# Shaping a nanobody against an archaeal protein tyrosine phosphatase

The target is a protein tyrosine phosphatase from Archaea: MVKRILFVCSGNIHRSPTAAKMFKDRKGFEVRSAGTSFGVLNPVGAELIRWADKIFVMEEEHREIIVRRYPEAALKITVLGIEDNYYRDDPQLKAILKEKLESYFNSQ

The starting binder is this nanobody, numbered sequentially rather than by an antibody scheme: QLQLVESGGGLVQAGGSMRLSCAASGSIKDDVMGWHRQAPGKQRELVAAIYEEQPGYDDSVKGRFTISRDNTKNTVYLQMNSLKVEDTAVYYCARLDLGRDYRIYWGQGTQVTVSS

Co-folded model of the target and the binder:
Amino acid sequence: MVKRILFVCSGNIHRSPTAAKMFKDRKGFEVRSAGTSFGVLNPVGAELIRWADKIFVMEEEHREIIVRRYPEAALKITVLGIEDNYYRDDPQLKAILKEKLESYFNSQ
Amino acid sequence: QLQLVESGGGLVQAGGSMRLSCAASGSIKDDVMGWHRQAPGKQRELVAAIYEEQPGYDDSVKGRFTISRDNTKNTVYLQMNSLKVEDTAVYYCARLDLGRDYRIYWGQGTQVTVSS
Repeated sequence: MVKRILFVCSGNIHRSPTAAKMFKDRKGFEVRSAGTSFGVLNPVGAELIRWADKIFVMEEEHREIIVRRYPEAALKITVLGIEDNYYRDDPQLKAILKEKLESYFNSQ
Repeated sequence: QLQLVESGGGLVQAGGSMRLSCAASGSIKDDVMGWHRQAPGKQRELVAAIYEEQPGYDDSVKGRFTISRDNTKNTVYLQMNSLKVEDTAVYYCARLDLGRDYRIYWGQGTQVTVSS
């Protein structure tokens, strides 16, 4: 029914919150964001991993961090390949996110 | 051509135990290895996975199933205890190659049937 999507970057400040905001109102989806770094407000953990049906991570290092602790999540993860070069809501970041994710969210 | 061959399935009474094996045609030490299952009319679902020495489980099997592996034999195992009728499914071995192409390799499946 509703597909639960988790976006992950390191700090949960710029890339993953931008992605979550862009897609939060898409029909048929629930969207959250989280970070892998120590001390972030929304850390990746067992509860979020279990909650998510699909996980989009910004870089390969994020996949490796998750899989090392939660190998059961490995098939849920897609790496977007988006470097830490953008501020929150950066128009260039939004354009990249749209290009990489539009078909996934528009599959209705 | 990476190949995965499951074995050990069959018929078992509820409450019983069974051990599945999955032999890989190549090294598995750097991969995520796992077991998935598919009951009739349902989607294939995760059962368990292991990366290096770290296992992970679906909540429905936690405490009853144990995944393990022997890298010298390129084999992954699923020990299934306290089996329930709802565990009845075709069990598939899966390998996720974390190297270059991130391809998922599936076995042919082995039937597990739990009778009451």

All structures and binding effects described here are computed predictions, not measurements.

## CDR2 at positions 50 and 51

Should we worry that Y51Q in the binder might harm binding? Yes, binding is predicted to worsen. Glutamine can still form hydrogen bonds, but it lacks the broad aromatic face of tyrosine. Neither the starting design nor this variant can be placed reliably on the target, so no particular contact explains the result. The starting design remains the current lead.

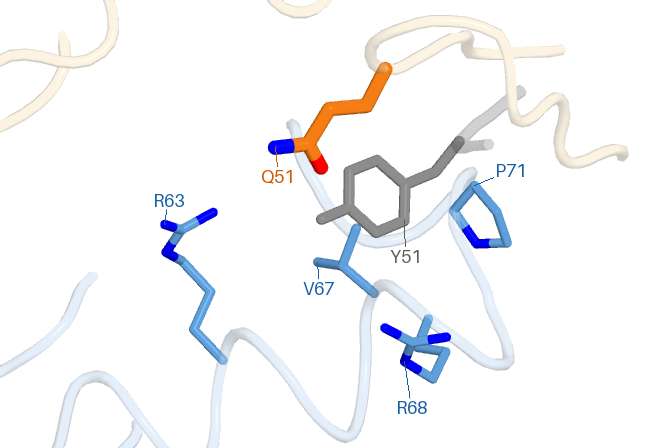
Binder substitution Y51Q, with the old side chain in gray, the new one in orange, and target residues R63, V67, R68 and P71 in blue. Throughout, dashed lines are the polar contacts of just the one model drawn; the discussion ignores those that don't recur across predictions.

Does Y51G tend to improve or spoil binding? In the prediction, it spoils it, and the binding position is again uncertain. Glycine removes the side chain and loosens the backbone. Since glutamine and glycine both fall short of tyrosine, the ring probably contributes something, and Y51 stays.

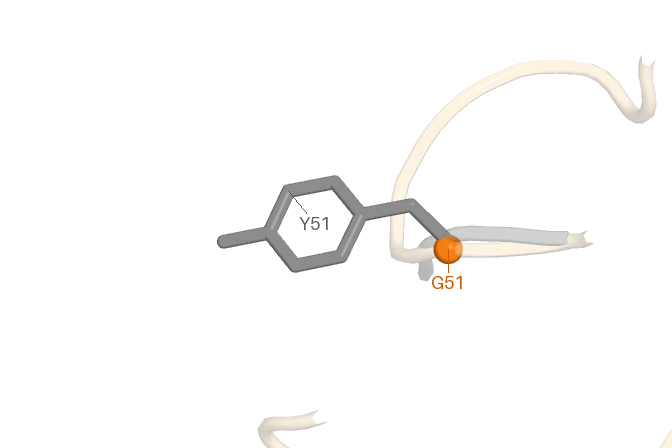
Y51G, with the old binder laid onto the new pose and no target residue near enough to draw.

Is binding lower or higher after I50W? It is predicted to be lower. Tryptophan is much bulkier than isoleucine and might crowd this part of CDR2, though without a trustworthy model of either complex that is a guess. The current lead keeps I50.

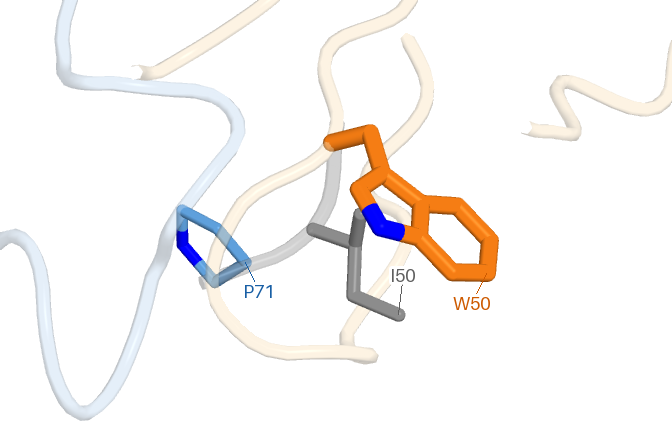
Binder substitution I50W beside target P71.

## CDR3 and its CDR2 neighbors

Does the R100P variant gain or lose affinity? It gains predicted affinity and becomes the current lead. The nanobody now takes a defined position on the target, yet P100, in CDR3, makes no lasting contact there, so the benefit appears indirect. Proline may stiffen the loop in a useful shape, or removing a positive charge may ease the approach to an arginine-rich target surface.

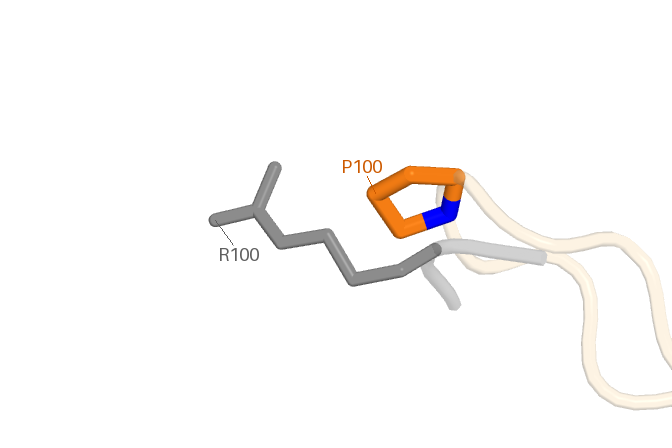
Binder substitution R100P, with no target residue close enough to show.

What happens to binding when A49I, P55L, Y57R and L96M are made together? Predicted binding drops sharply. In the current lead, binder A49 rests against target P71, and binder L96 against target A74 and L75. Binder P55 and Y57 only graze target P71 and E72, respectively.

The variant no longer settles into a dependable position and is dropped. Isoleucine may be too large for the space alanine fills, but any of the four substitutions could be responsible.

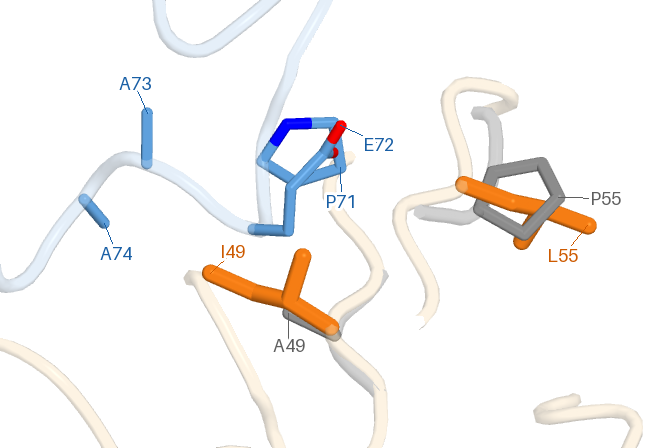
A49I and P55L, with the variant laid onto the earlier design's pose beside target P71, E72, A73 and A74.

Is there reason to fear that Y102V will damage binding? No, it should enhance it, according to the prediction. Binder Y102 lies against target R63 and forms a hydrogen bond to the backbone of target A74. Valine gives up that bond and only brushes R63, but binder L98 now packs against target V67.

A smaller residue at 102 may let CDR3 settle so that these two nonpolar side chains meet, which would explain why giving up direct contacts pays off. V102 joins the current lead.

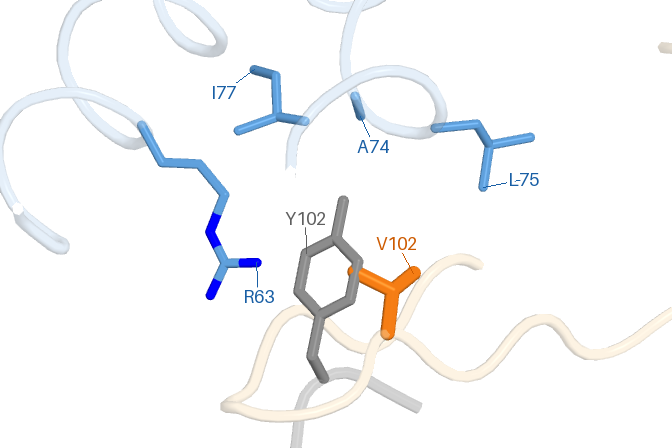
Binder substitution Y102V with target R63, A74, L75 and I77.

Would V102F improve binding or spoil it? It is expected to spoil it. Phenylalanine restores fuller contact with target R63, while binder L98 loses its hold on target V67. With either aromatic residue at 102, then, that leucine contact is missing, which suggests it is worth more than a ring against R63. Valine stays.

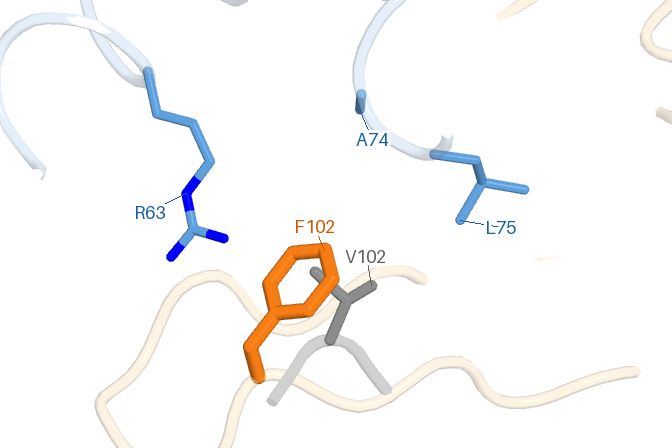
Binder substitution V102F with target R63, A74 and L75.

Is binding lower or higher with E52Q and L96I together? Modelled binding is higher, and both substitutions enter the current lead. In CDR2, the salt bridge from binder E52 to target R68 becomes a hydrogen bond from the neutral glutamine. In CDR3, L96 touches target A74 and L75, whereas I96 packs against L75 alone.

Binder L98 also gains packing against target R63, along with a hydrogen bond to it from the leucine's backbone. Isoleucine branches close to the main chain and may reposition the loop, but neither substitution is tested alone, so the credit belongs to the pair.

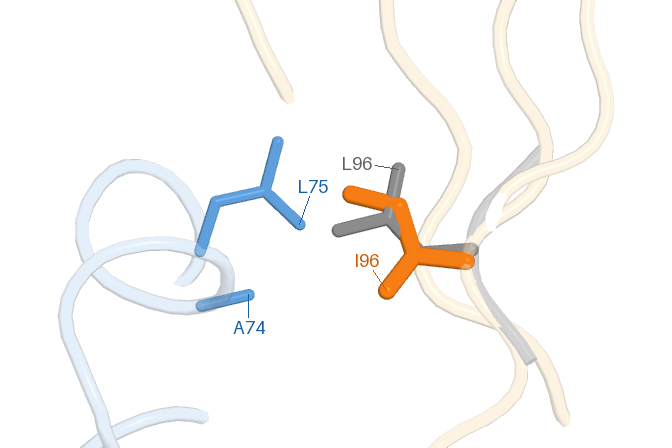
Binder substitution L96I with target A74 and L75.

## The loops along the target's helices

Does a variant carrying I50P, Y51S, Q52H and P55N gain or lose affinity? It loses a great deal of predicted affinity. In the current lead, binder Y51 spreads across target E64, V67, R68 and P71 and forms a hydrogen bond to E64. Binder Q52 bonds to target R68, while binder I50 and P55 lightly touch target P71.

No reliable complex emerges for the variant, and it is set aside. Serine keeps a hydroxyl but has neither the reach nor the surface of tyrosine, a plausible cause given the other losses at 51. Proline at 50 could also distort the backbone.

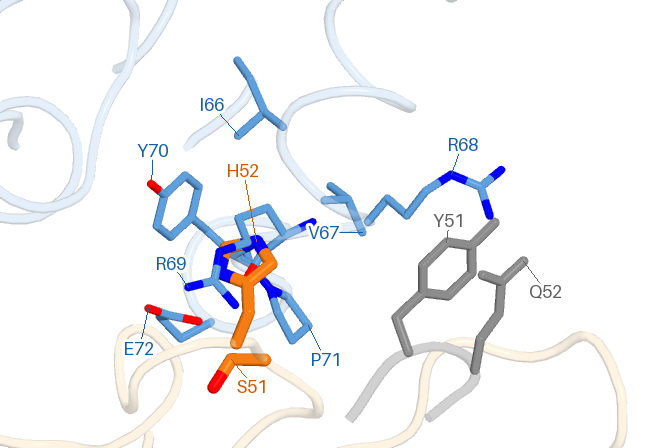
Y51S and Q52H, with the variant laid onto the earlier design's pose beside target residues I66 through E72.

What does D101I do to binding? It brings no meaningful predicted shift. Neither aspartate nor isoleucine at this CDR3 position keeps contact with the target, which probably explains why exchanging a charge for a nonpolar group matters so little. The current lead retains D101.

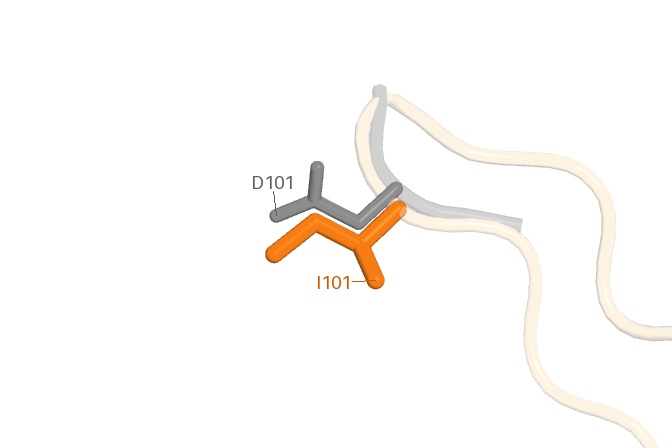
Binder substitution D101I, with no target residue within drawing range.

Should we be concerned that L98D and G99E might weaken binding? Yes, it is predicted to become far worse. Binder L98 packs against target R63 and V67, and the backbones of both L98 and G99 form hydrogen bonds to R63. After the substitutions, the binder has no convincing placement.

Acidic residues might seem natural partners for an arginine, but the existing fit relies on packing and backbone geometry. Aspartate is a poor match for valine, and glutamate may disfavor a loop shape that glycine allows. Neither is carried forward.

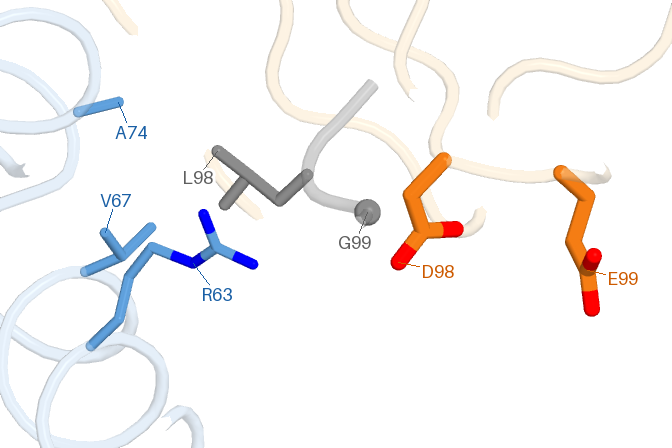
L98D and G99E, with the variant laid onto the earlier design's pose beside target R63, V67 and A74.

Do V32I, Q54Y, G56R and P100H together tend to help or hurt binding? They are predicted to hurt it badly. In the current lead, binder V32 in CDR1 sits against target A74, and binder Q54 against target R69 and P71. Binder G56 skims target P71 and E72, and binder P100 just reaches target E60.

Every replacement is larger, and the variant cannot be positioned with any certainty. Crowding is a reasonable inference, as is loss of the proline's restraint on CDR3, but these effects cannot be separated. The current lead stands.

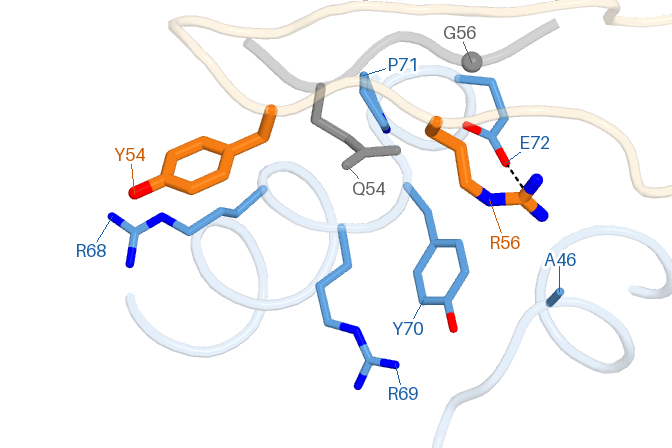
Binder substitutions G56R and Q54Y with target A46, R68, R69, Y70, P71 and E72.

## CDR1 and the surrounding loops

Is binding lower or higher after K29S? Neither, as the prediction is essentially the same. This CDR1 position has no persistent contact with the target as either lysine or serine, so its length and charge seem to matter little. The current lead is unchanged.

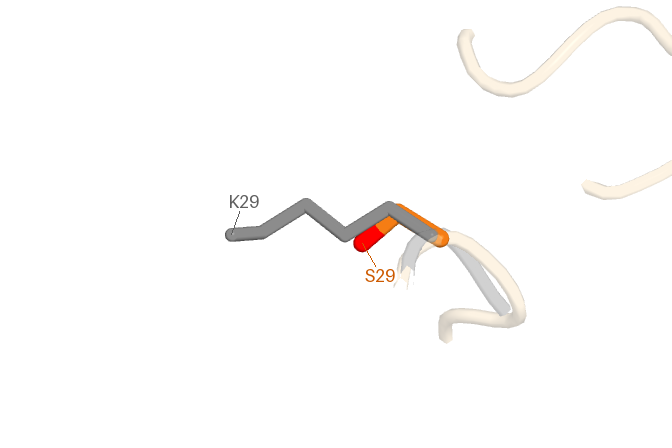
Binder substitution K29S, with no target residue near enough to appear.

Does the binder gain or lose affinity with K29S, D31Y, P55G and D97E combined? It is predicted to gain, and all four pass into the current lead. Binder positions 29, 31 and 97 make no sustained target contact before or after, and position 55 grazes target P71 as either proline or glycine. Binder L98 even loses its backbone hydrogen bond to target R63.

The contacts do not explain this gain. K29S alone is neutral, which points to the other substitutions or to the combination, perhaps acting through loop shape.

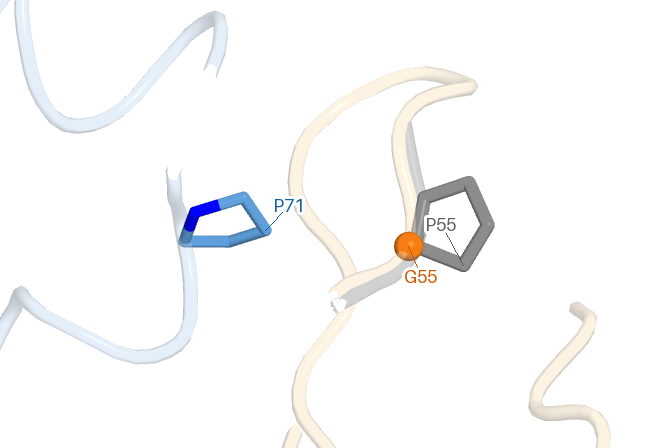
Binder substitution P55G next to target P71.

What is the effect of pairing V32I with Y57R? It is a large reduction in predicted binding. Binder V32 packs against target A74, whereas I32 meets target V67 instead. Binder Y51 meanwhile loses its packing against target V67 and E64, as well as its hydrogen bond to E64. Binder R57 only brushes target E72, as the tyrosine does, and forms no salt bridge despite the opposite charges.

The extra carbon of isoleucine may displace Y51, although Y57R could share the blame. The variant is discarded.

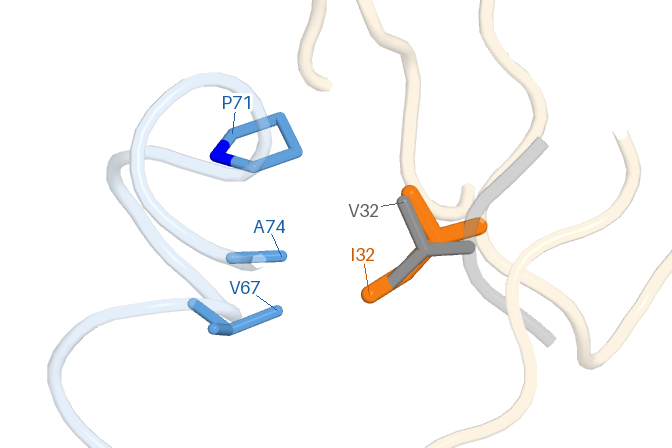
Binder substitution V32I with target V67, P71 and A74.

Should we worry about binding if V32I, G55V, G56Y and I96V are combined? Yes, computed binding is far weaker. In the current lead, binder V32 and I96 rest on target A74 and L75, respectively. Both binder glycines lightly touch target P71, and G56 also reaches target E72.

The variant has no well-defined binding position and is not kept. Replacing the glycines adds bulk and restricts the CDR2 backbone, while valine at 96 may be too short to reach target L75. V32I again accompanies a large loss, but it is never tested alone.

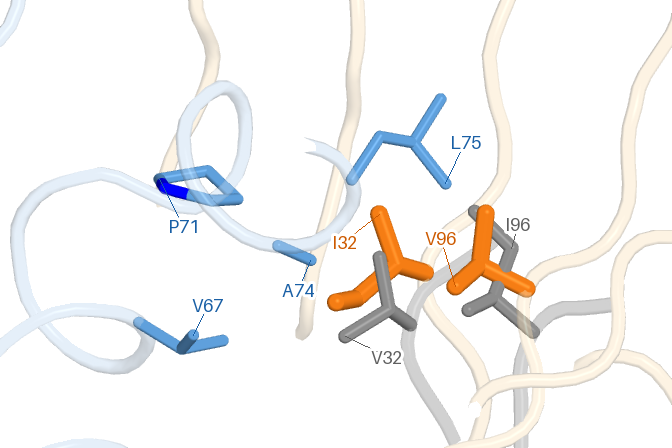
Binder substitutions V32I and I96V with target V67, P71, A74 and L75.

## The interface as a whole

The best design overall carries K29S, D31Y, E52Q, P55G, L96I, D97E, R100P and Y102V. It is predicted to bind far better than the starting nanobody, and its interface is modelled with confidence.

Its sequence is: QLQLVESGGGLVQAGGSMRLSCAASGSISDYVMGWHRQAPGKQRELVAAIYQEQGGYDDSVKGRFTISRDNTKNTVYLQMNSLKVEDTAVYYCARIELGPDVRIYWGQGTQVTVSS

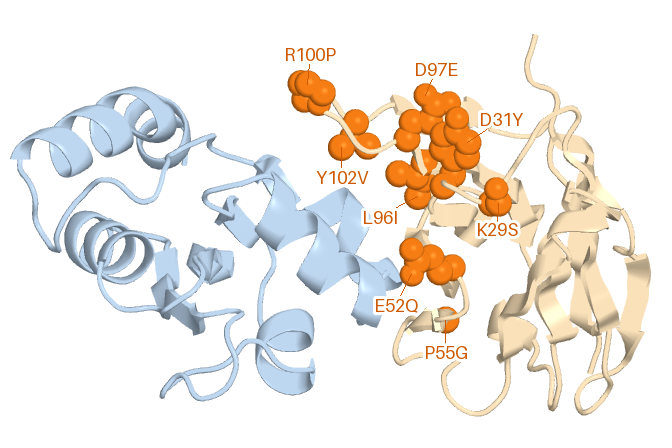
The whole final complex, with the target in pale blue, the binder in pale orange, and side chains that differ from the start as orange spheres.

What does this target want from a binder? The predictions favor a tyrosine at binder position 51, covering target E64, V67, R68 and P71 and hydrogen bonding to E64. Around it they favor compact nonpolar residues, with binder V32 on target A74 and binder A49 on target P71, while the polar binder Q54 lies along target R68, R69 and P71.

In CDR3 they favor aliphatic side chains, with binder I96 and I104 on target L75 and binder L98 on target R63 and V67. Glycine at 99 offers its backbone to R63. Proline at 100 and valine at 102 appear to help indirectly, while positions 29 and 101 tolerate the substitutions tried.

The framework also takes part, although no variant tests it. Binder L46 packs against target E72, and binder D59 forms a salt bridge with target R50, close to the potentially repulsive binder K62.

The predictions argue against removing the ring at binder position 51, or placing tryptophan at 50 or an aromatic residue at 102. Less certainly, because the evidence comes from combined substitutions, they also disfavor acidic residues at 98 and 99, arginine at 57, and added bulk at 32, 49 or 56.